The target was D,D-heptose 1,7-bisphosphate phosphatase from Alphaproteobacteria.

Target sequence: MNDKMILPEGATFVDGVFHQNLRPEKTSKPRPALFLDRDGCVVLEAHYLHKVKDVDVIVGAADVIARANALEIAVVFVTNQAGVGYGYFGWPDFFQVQNEILGQLAKQGAQVDGVYACPFHEKGKPPYDHPDHPARKPNPGMLMSAAEELNLDLGRSWIIGDRAGDLEAGLNAGLAGGVHVATGHGRREGEREAALALNAKNFQALAANSIADIKQLIGLFS

Starting minibinder sequence: MSEAERMVEETIEKIREAKRRLREGDGAAKPEIKYLHIVLWKILRRNIGLPEDEAQVKLRKYMKEA

Predicted structure:
């Protein structure tokens, strides 16, 4: 099945997880990263986004990404894509949507360094029916893979997402902190409270209305 | 023992110690256990070289017994 599929440049599958390196030039020193949830954080939530026409980049997302680019902060998408696992759409649909998102960001001067997508879910269809896949957030597997493949310093890195599980993946990966945003699913009952409860001595859990507001909140951008 | 086997034993011991700290009320041990779980997975897949299904079985066993 996968041998009939044309992959985007820089992409491969590792243990069934999509890995893409968009910036193959490596530095000799690890960089901090800005890890971004995709749906509801960078693009408007569209409930199993799988059509190019439904891509809507959130105002301010490109500016934040471009600022990270200018500061030599790696920008990495880490997205649970259970829709693939459920069979609601396929990897070719994911590729077309992802290419559109990257293209819209590039038109605004913003570049993404890596993309990681996990299709596994306990309720998925084979081969995606995994009870607790290492890469599925809140497990830290996608973040750990990105650190290895892109030479990242997780301890100086931050994660932005609309679910408590996004920040928890960051906590589990040893990140410096995370920002919970109110876009997407961020206003669901209990999500903000659960995200902020992750705050600890070695992990800062912060809140913002959207990705547009994070540059002034976290020291990563200083 | 091999370097890979040493890596497995060292990781299991770290998991065992983190579990002990969690039982004693150190909440910071919980994310450490999640991180070490993935470290052990990678060692089994890469350094020991087990196929995915065999690595999953061994990982579950080690995590339960630690």
């Amino acid at each position: 099945m996968n041998d009939k599929m044309i992959l985007p440049e820089g992409a491969t599958f590792v243990d069934g997880v999509f890995h893409q390196n968009l910036r193959p030039e490596k530095t000799s020193k690890p960089r901090p990263a800005l890890f971004l949830d995709r749906d509801g954080c960078v693009v408007l939530e569209a409930h199993y986004l799988h059509k190019v026409k439904d891509v809507d980049v959130i105002v301010g997302a490109a500016d934040v990404i471009a600022r990270a680019n200018a500061l030599e902060i790696a920008v990495v998408f880490v997205t649970n894509q259970a829709g693939v696992g459920y069979g609601y759409f396929g990897w070719p649909d994911f590729f077309q949507v992802q290419n559109e998102i990257l293209g819209q960001l590039a038109k605004q001067g913003a570049q993404v360094d890596g993309v990681y997508a996990c299709p596994f879910h306990e309720k998925g269809k084979p081969p995606y029916d995994h009870p607790d896949h290492p890469a599925r957030k809140p497990n830290p597997g996608m973040l750990m893979s990105a650190a290895e493949e892109l030479n990242l310093d997780l301890g100086r890195s931050w994660i932005i997402g609309d679910r408590a599980g996004d920040l928890e993946a960051g906590l589990n990966a040893g990140l410096a902190g995370g920002v919970h945003v109110a876009t997407g699913h961020g206003r669901r009952e209990g999500e903000r409270e659960a995200a902020l409860a992750l705050n600890a001595k070695n992990f800062q859990a912060l809140a913002a209305n959207s990705i547009a507001d994070i540059k002034q909140l976290i020291g990563l951008f200083s | 023992m091999s370097e890979a086997e040493r890596m497995v034993e060292e990781t299991i011991e770290k998991i065992r110690e983190a579990k002990r700290r969690l039982r004693e009320g150190d909440g910071a041990a919980k994310p450490e256990i999640k991180y070490l779980h993935i470290v052990l997975w990678k060692i089994l897949r890469r350094n020991i070289g087990l196929p995915e299904d065999e690595a999953q079985v061994k990982l579950r066993k080690y995590m339960k017994e630690a």

All structures and binding effects described here came from computation, not from measurement.

The first round introduced W41H into helix 2 of the binder, and predicted affinity decreased sharply. The tryptophan had rested against D15 and P134 of the target, whereas the histidine variant could not be placed on the target with confidence. The starting interface may have depended on the broad surface of the indole ring. The starting sequence remained the working design.

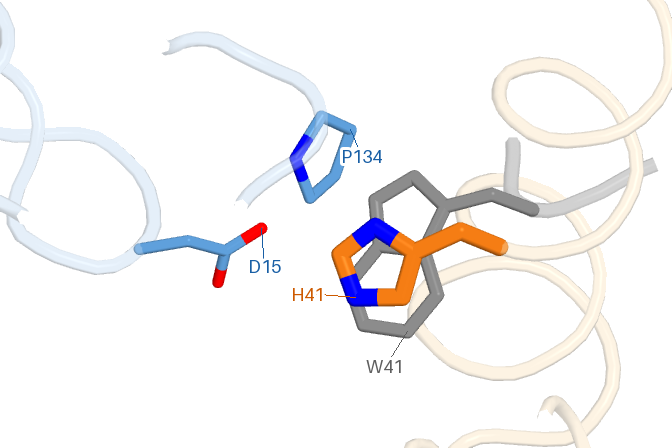
W41H beside target D15 and P134, with the old side chain in gray, the new one in orange and target residues in blue. Only one of the repeated predictions is pictured each time, with dashes for its possible hydrogen bonds; the description keeps to bonds found in a majority of the models.

With I38R, one turn away on the same helix, the modelled interface deteriorated severely. The isoleucine had packed against a nonpolar patch formed by target P134, P140 and M144. No reliable binding mode emerged with arginine, plausibly because a charged group is costly to bury among prolines and a methionine. The mutation was discarded.

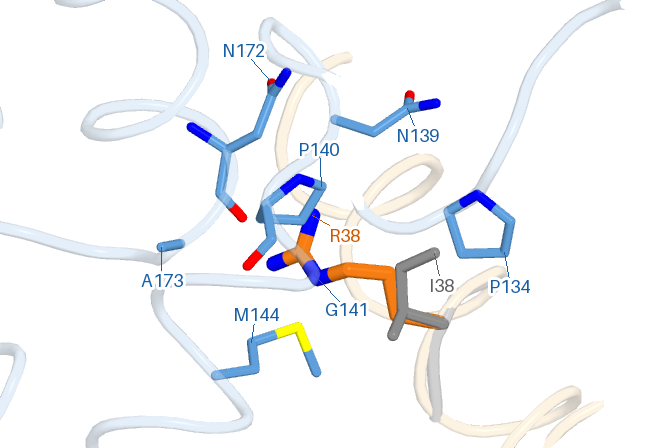
I38R, superimposed on the earlier design's pose, with target P134, N139, P140, G141, M144, N172 and A173.

Round three tested R45I, also in helix 2, and gave a large decrease in predicted affinity. The arginine had formed a salt bridge with target D15, a loop residue. Isoleucine is shorter and offers a carboxylate no complementary charge, which may explain why the variant lacked a well-defined pose. Arginine was retained.

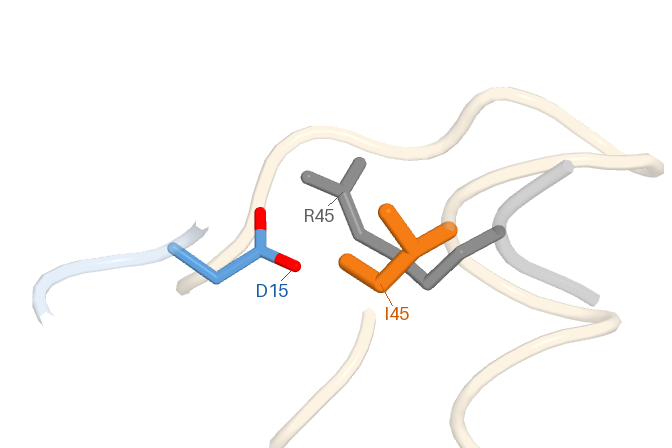
R45I shown with target D15.

R45S, at the same position, likewise made the modelled interface deteriorate greatly and was dropped. Serine is polar, yet no dependable complex was predicted with it either. Polarity alone therefore seemed insufficient opposite target D15, and length, positive charge or both were probably needed.

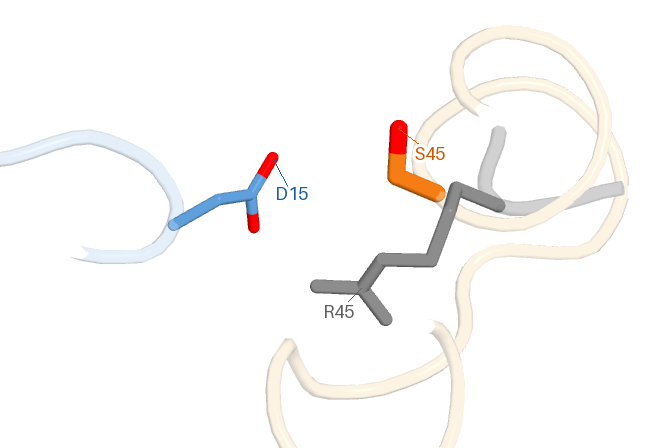
R45S shown with target D15.

In round five, K34M in helix 2 decreased predicted affinity steeply. The lysine had donated a hydrogen bond to target N139 and lain against target N172. Methionine has a similar reach but lacks the charged amino group, so the uncertain placement of this variant suggested that a polar tip mattered beside the two asparagines. The working design was unchanged.

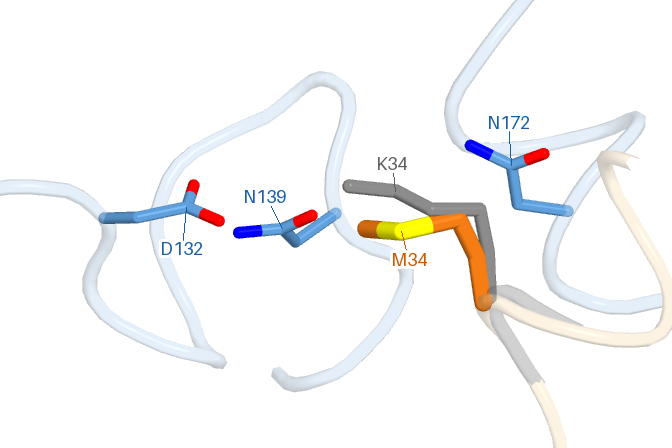
K34M, overlaid on the earlier design's pose, with target D132, N139 and N172.

The neighbouring mutation Y35R came next, and the modelled interface improved. The tyrosine had contacted target M144 and A173. Arginine preserved both contacts, added packing against target N172 and formed a hydrogen bond to that residue's backbone, although binder W41 lost its contact with target P134. The long side chain apparently supplied enough nonpolar surface to replace the ring while bringing a donor within reach of a backbone carbonyl. Y35R entered the working design.

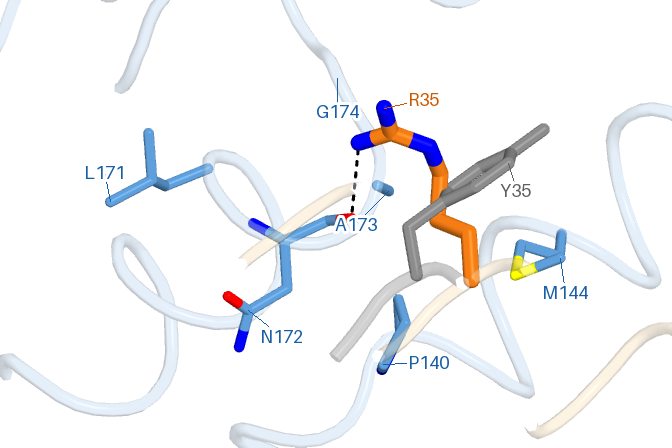
Y35R among target P140, M144, L171, N172, A173 and G174.

Round seven replaced the new arginine through R35A, and predicted affinity decreased greatly. No trustworthy pose remained. A methyl group can neither donate the hydrogen bond to target N172 nor readily span target M144 and A173, so the position appeared to need a substantial side chain. R35 was kept.

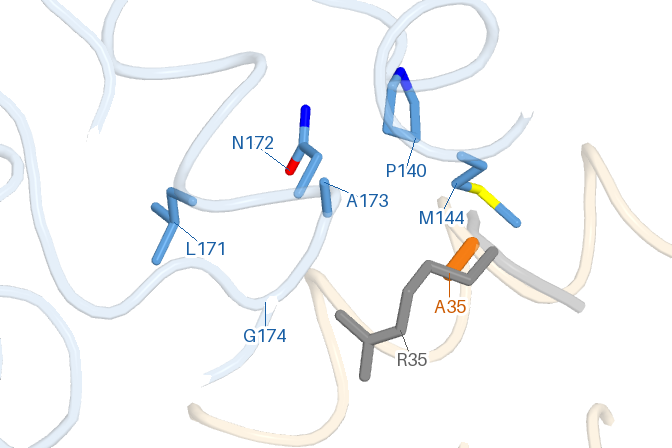
R35A among target P140, M144, L171, N172, A173 and G174.

Q56M, in helix 3 of the binder, increased predicted affinity in round eight. In the working design the glutamine had only grazed target H130, whereas methionine packed against H130, H133 and P134 of that loop. Its flexible, nonpolar chain probably fitted the ring surfaces better than an amide did. Elsewhere, binder I38, W41 and R45 gained packing against target G141, P134 and D15, respectively, while W41 gave up a hydrogen bond to D15. Q56M was carried forward with Y35R.

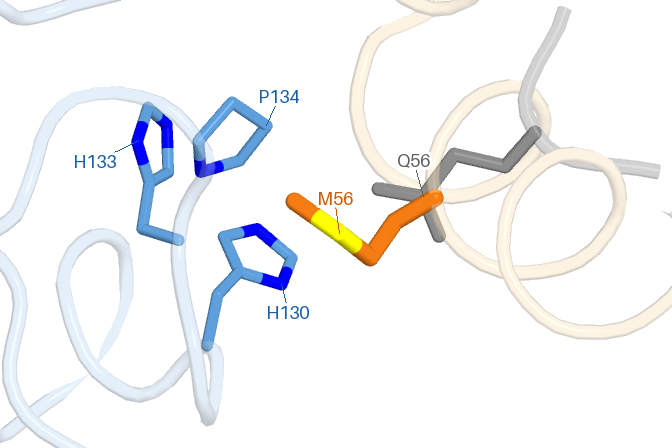
Q56M beside target H130, H133 and P134.

After E52P, also in helix 3, the modelled interface deteriorated badly. The glutamate had lain against target F120 and H130 and hydrogen-bonded to H133, but the proline variant had no convincing bound position. Proline lacks both the carboxylate and a backbone amide hydrogen, so lost contacts, a disturbed helix or both could have been responsible. It was not adopted.

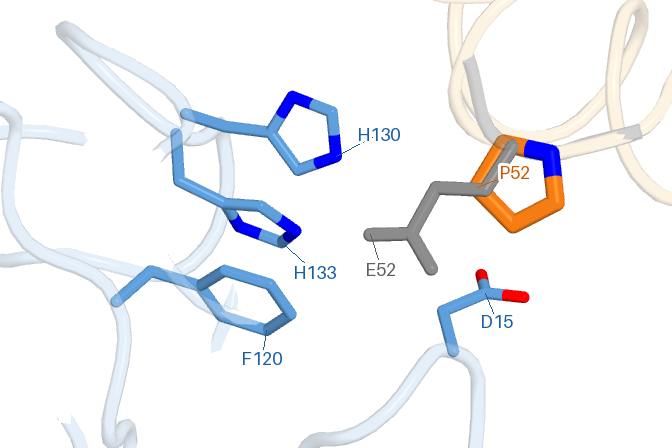
E52P, laid over the earlier design's pose, with target D15, F120, H130 and H133.

Round ten returned to binder position 45 with R45H, which caused a large decrease in predicted affinity. The arginine had both packed and paired ionically with target D15, and with histidine the complex became uncertain. Histidine is shorter and mostly uncharged at neutral pH, consistent with a need for a long, cationic residue here. Arginine again stayed.

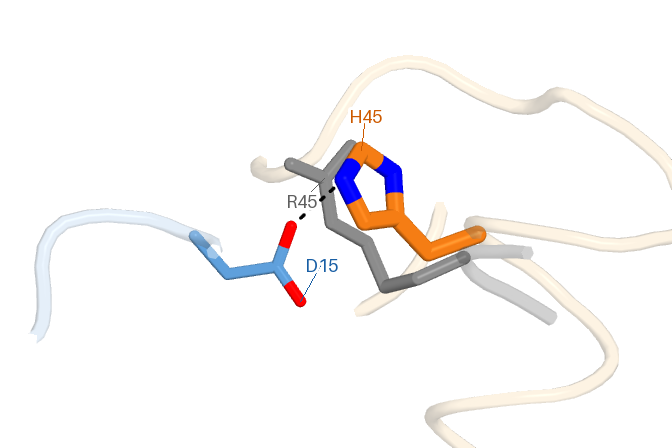
R45H shown with target D15.

The helix 3 mutation D53L led to a severe deterioration of the modelled interface and was set aside. The aspartate had made a hydrogen bond to target H130, which a leucine side chain cannot reproduce. No pose was assigned with confidence, suggesting that this polar contact helped to position the helix against the target loop.

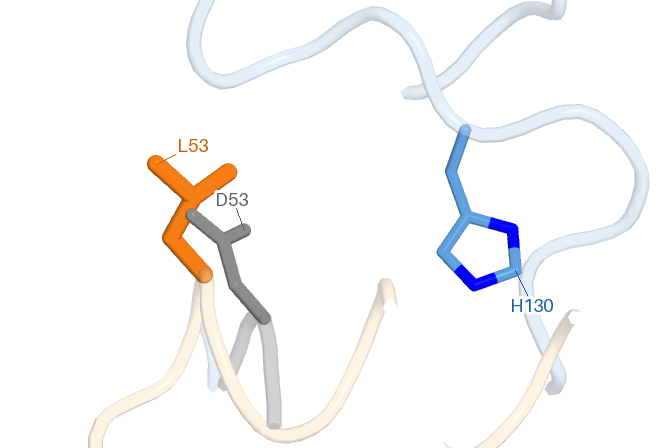
D53L next to target H130.

In round twelve, M56I decreased predicted affinity. Isoleucine maintained contact with target H130 but not with H133 or P134, and a restored hydrogen bond from binder W41 to target D15 did not compensate. Since both side chains are hydrophobic, the advantage of methionine probably lay in its longer, unbranched shape. The working design retained M56.

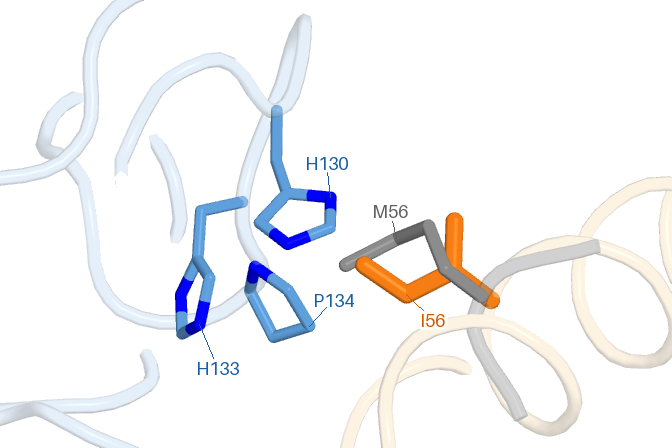
M56I beside target H130, H133 and P134.

Round thirteen introduced I38Y, and the modelled interface improved greatly. The isoleucine had contacted target P134, P140, G141 and M144. Tyrosine gave up P140, kept the others and added a hydrogen bond to target S145. Unlike the arginine tried earlier, it seemed able to cover the nonpolar patch with an uncharged ring while presenting a hydroxyl to a polar neighbour. Nearby, binder H37 gained contact with target P134, binder W41 reached target H133, and binder R46 switched its salt bridge from target E148 to D15. These shifts may have shared in the benefit. I38Y joined the working design.

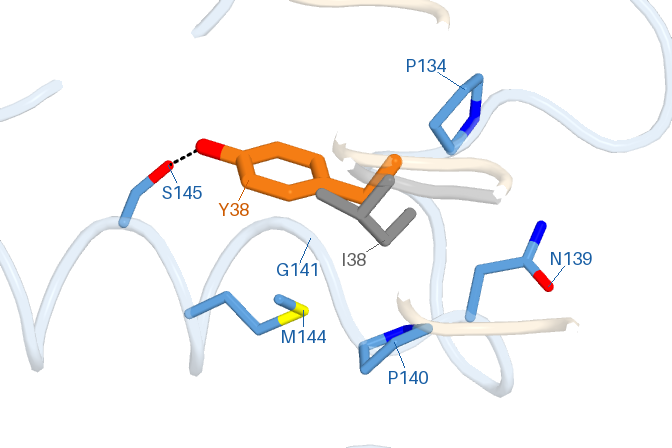
I38Y among target P134, N139, P140, G141, M144 and S145.

W41H was then tested in this new background and left predicted affinity essentially unchanged. Histidine lost the tryptophan's contact with target H133 but still lay against D15 and P134, and binder Y38 gained a contact with target E148. The contrast with round one suggested that the interface now relied less on the large ring, although no single intervening mutation could be credited with this tolerance. The working design kept W41.

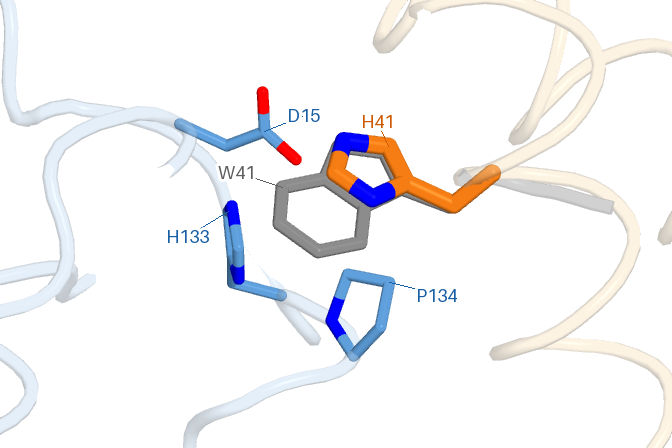
W41H beside target D15, H133 and P134.

Round fifteen reversed a charge in helix 3 through R60D, and the modelled interface deteriorated. Both residues were peripheral, with arginine just brushing target P131 and aspartate just brushing target H130. However, binder E52 lost its hydrogen bond to target H133, and binder M56 lost contact with target P134. The cost thus appeared indirect, and the contacts at position 60 did not explain it. R60 was retained.

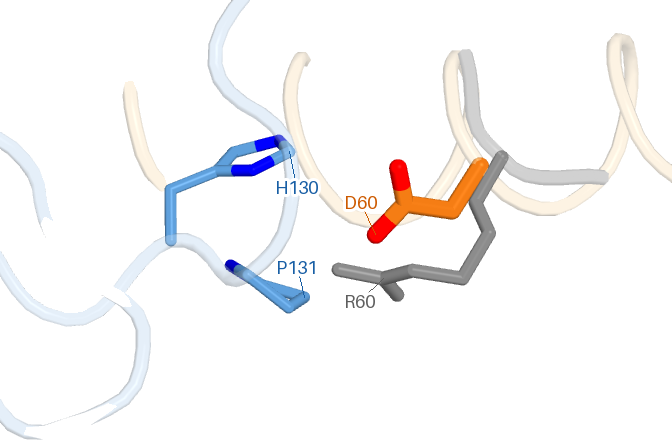
R60D near target H130 and P131.

With P31Q, in helix 2, predicted affinity stayed about level. Glutamine rested against target L171 and N172, just as proline had. That such different side chains performed alike suggested a permissive position, and the working design continued with proline.

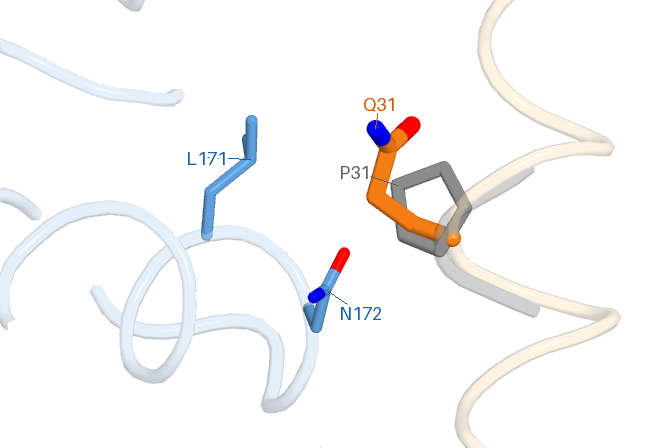
P31Q beside target L171 and N172.

R45K, in round seventeen, produced no appreciable change in predicted affinity. Lysine still packed against target D15, although the salt bridge was absent from the model. Taken with the isoleucine, serine and histidine variants, this pointed to length and positive charge mattering more than an exact ion pair. Those variants had been made before binder R46 also paired with D15, however, so the background may have contributed. R45 remained in place.

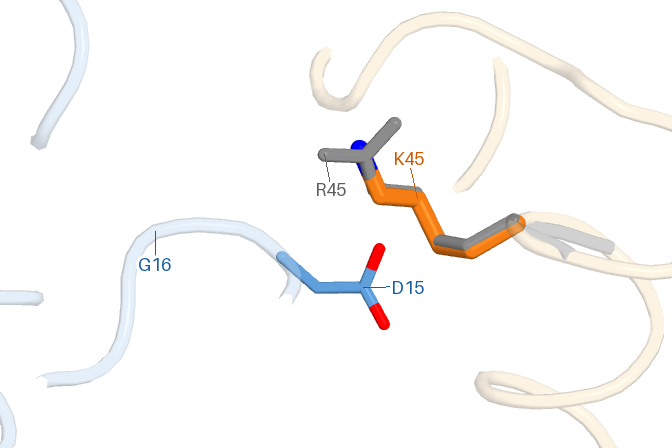
R45K with target D15 and G16.

Round eighteen made H37N in helix 2, and the modelled interface neither improved nor deteriorated noticeably. The histidine had packed against target P134, which asparagine scarcely reached. This contact seemed dispensable, perhaps because other binder residues also covered that proline. The mutation was not carried forward.

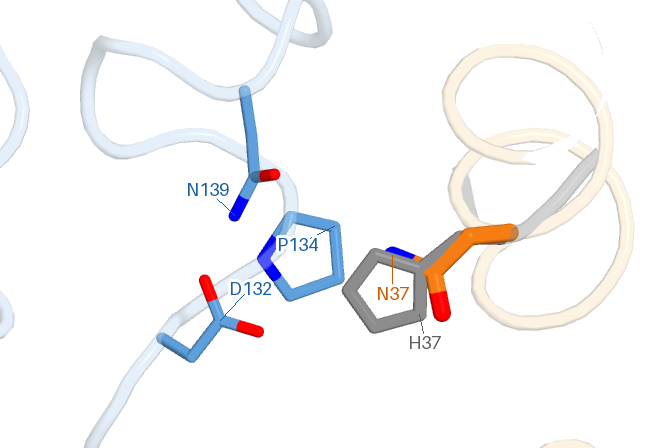
H37N near target D132, P134 and N139.

The best design overall was therefore that of round thirteen, which combined Y35R, I38Y and Q56M. Its interface was predicted with confidence, and its predicted affinity was far above that of the starting binder.

Final sequence: MSEAERMVEETIEKIREAKRRLREGDGAAKPEIKRLHYVLWKILRRNIGLPEDEAMVKLRKYMKEA

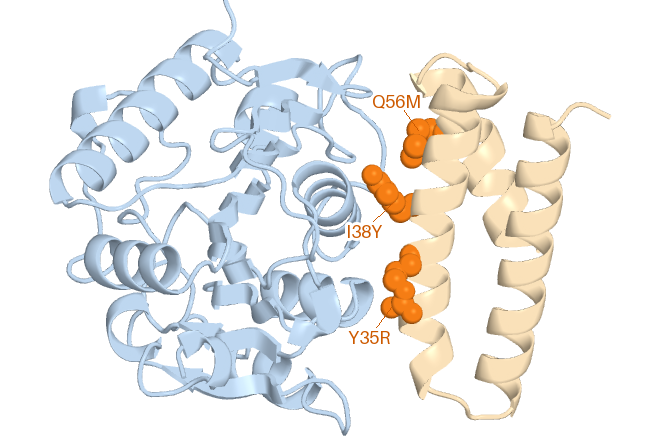
The whole final complex, with the target in pale blue, the binder in pale orange and side chains that differ from the start as orange spheres.

Overall, the predictions favored a binder that covered the target's nonpolar surface around P134 and M144 while hydrogen-bonding to adjacent groups. On helix 2, this meant tyrosine at position 38, reaching target S145, and arginine at 35, reaching the backbone of target N172. Lysine was preferred to methionine at 34, and a long, positive residue suited position 45 opposite target D15. Binder K42 and R46 supplied further modelled salt bridges to target E148 and D15, though neither was varied. On helix 3, the target loop from H130 to P134 was best matched by a flexible methionine at 56, supported by hydrogen bonds from binder E52 and D53.

The predictions disfavored arginine at binder position 38, alanine at 35, shorter neutral residues at 45, proline at 52, leucine at 53, isoleucine at 56 and aspartate at 60. Positions 31 and 37 accepted the substitutions tried, whereas the smaller ring at 41 was tolerated only once the rest of the modelled interface had improved.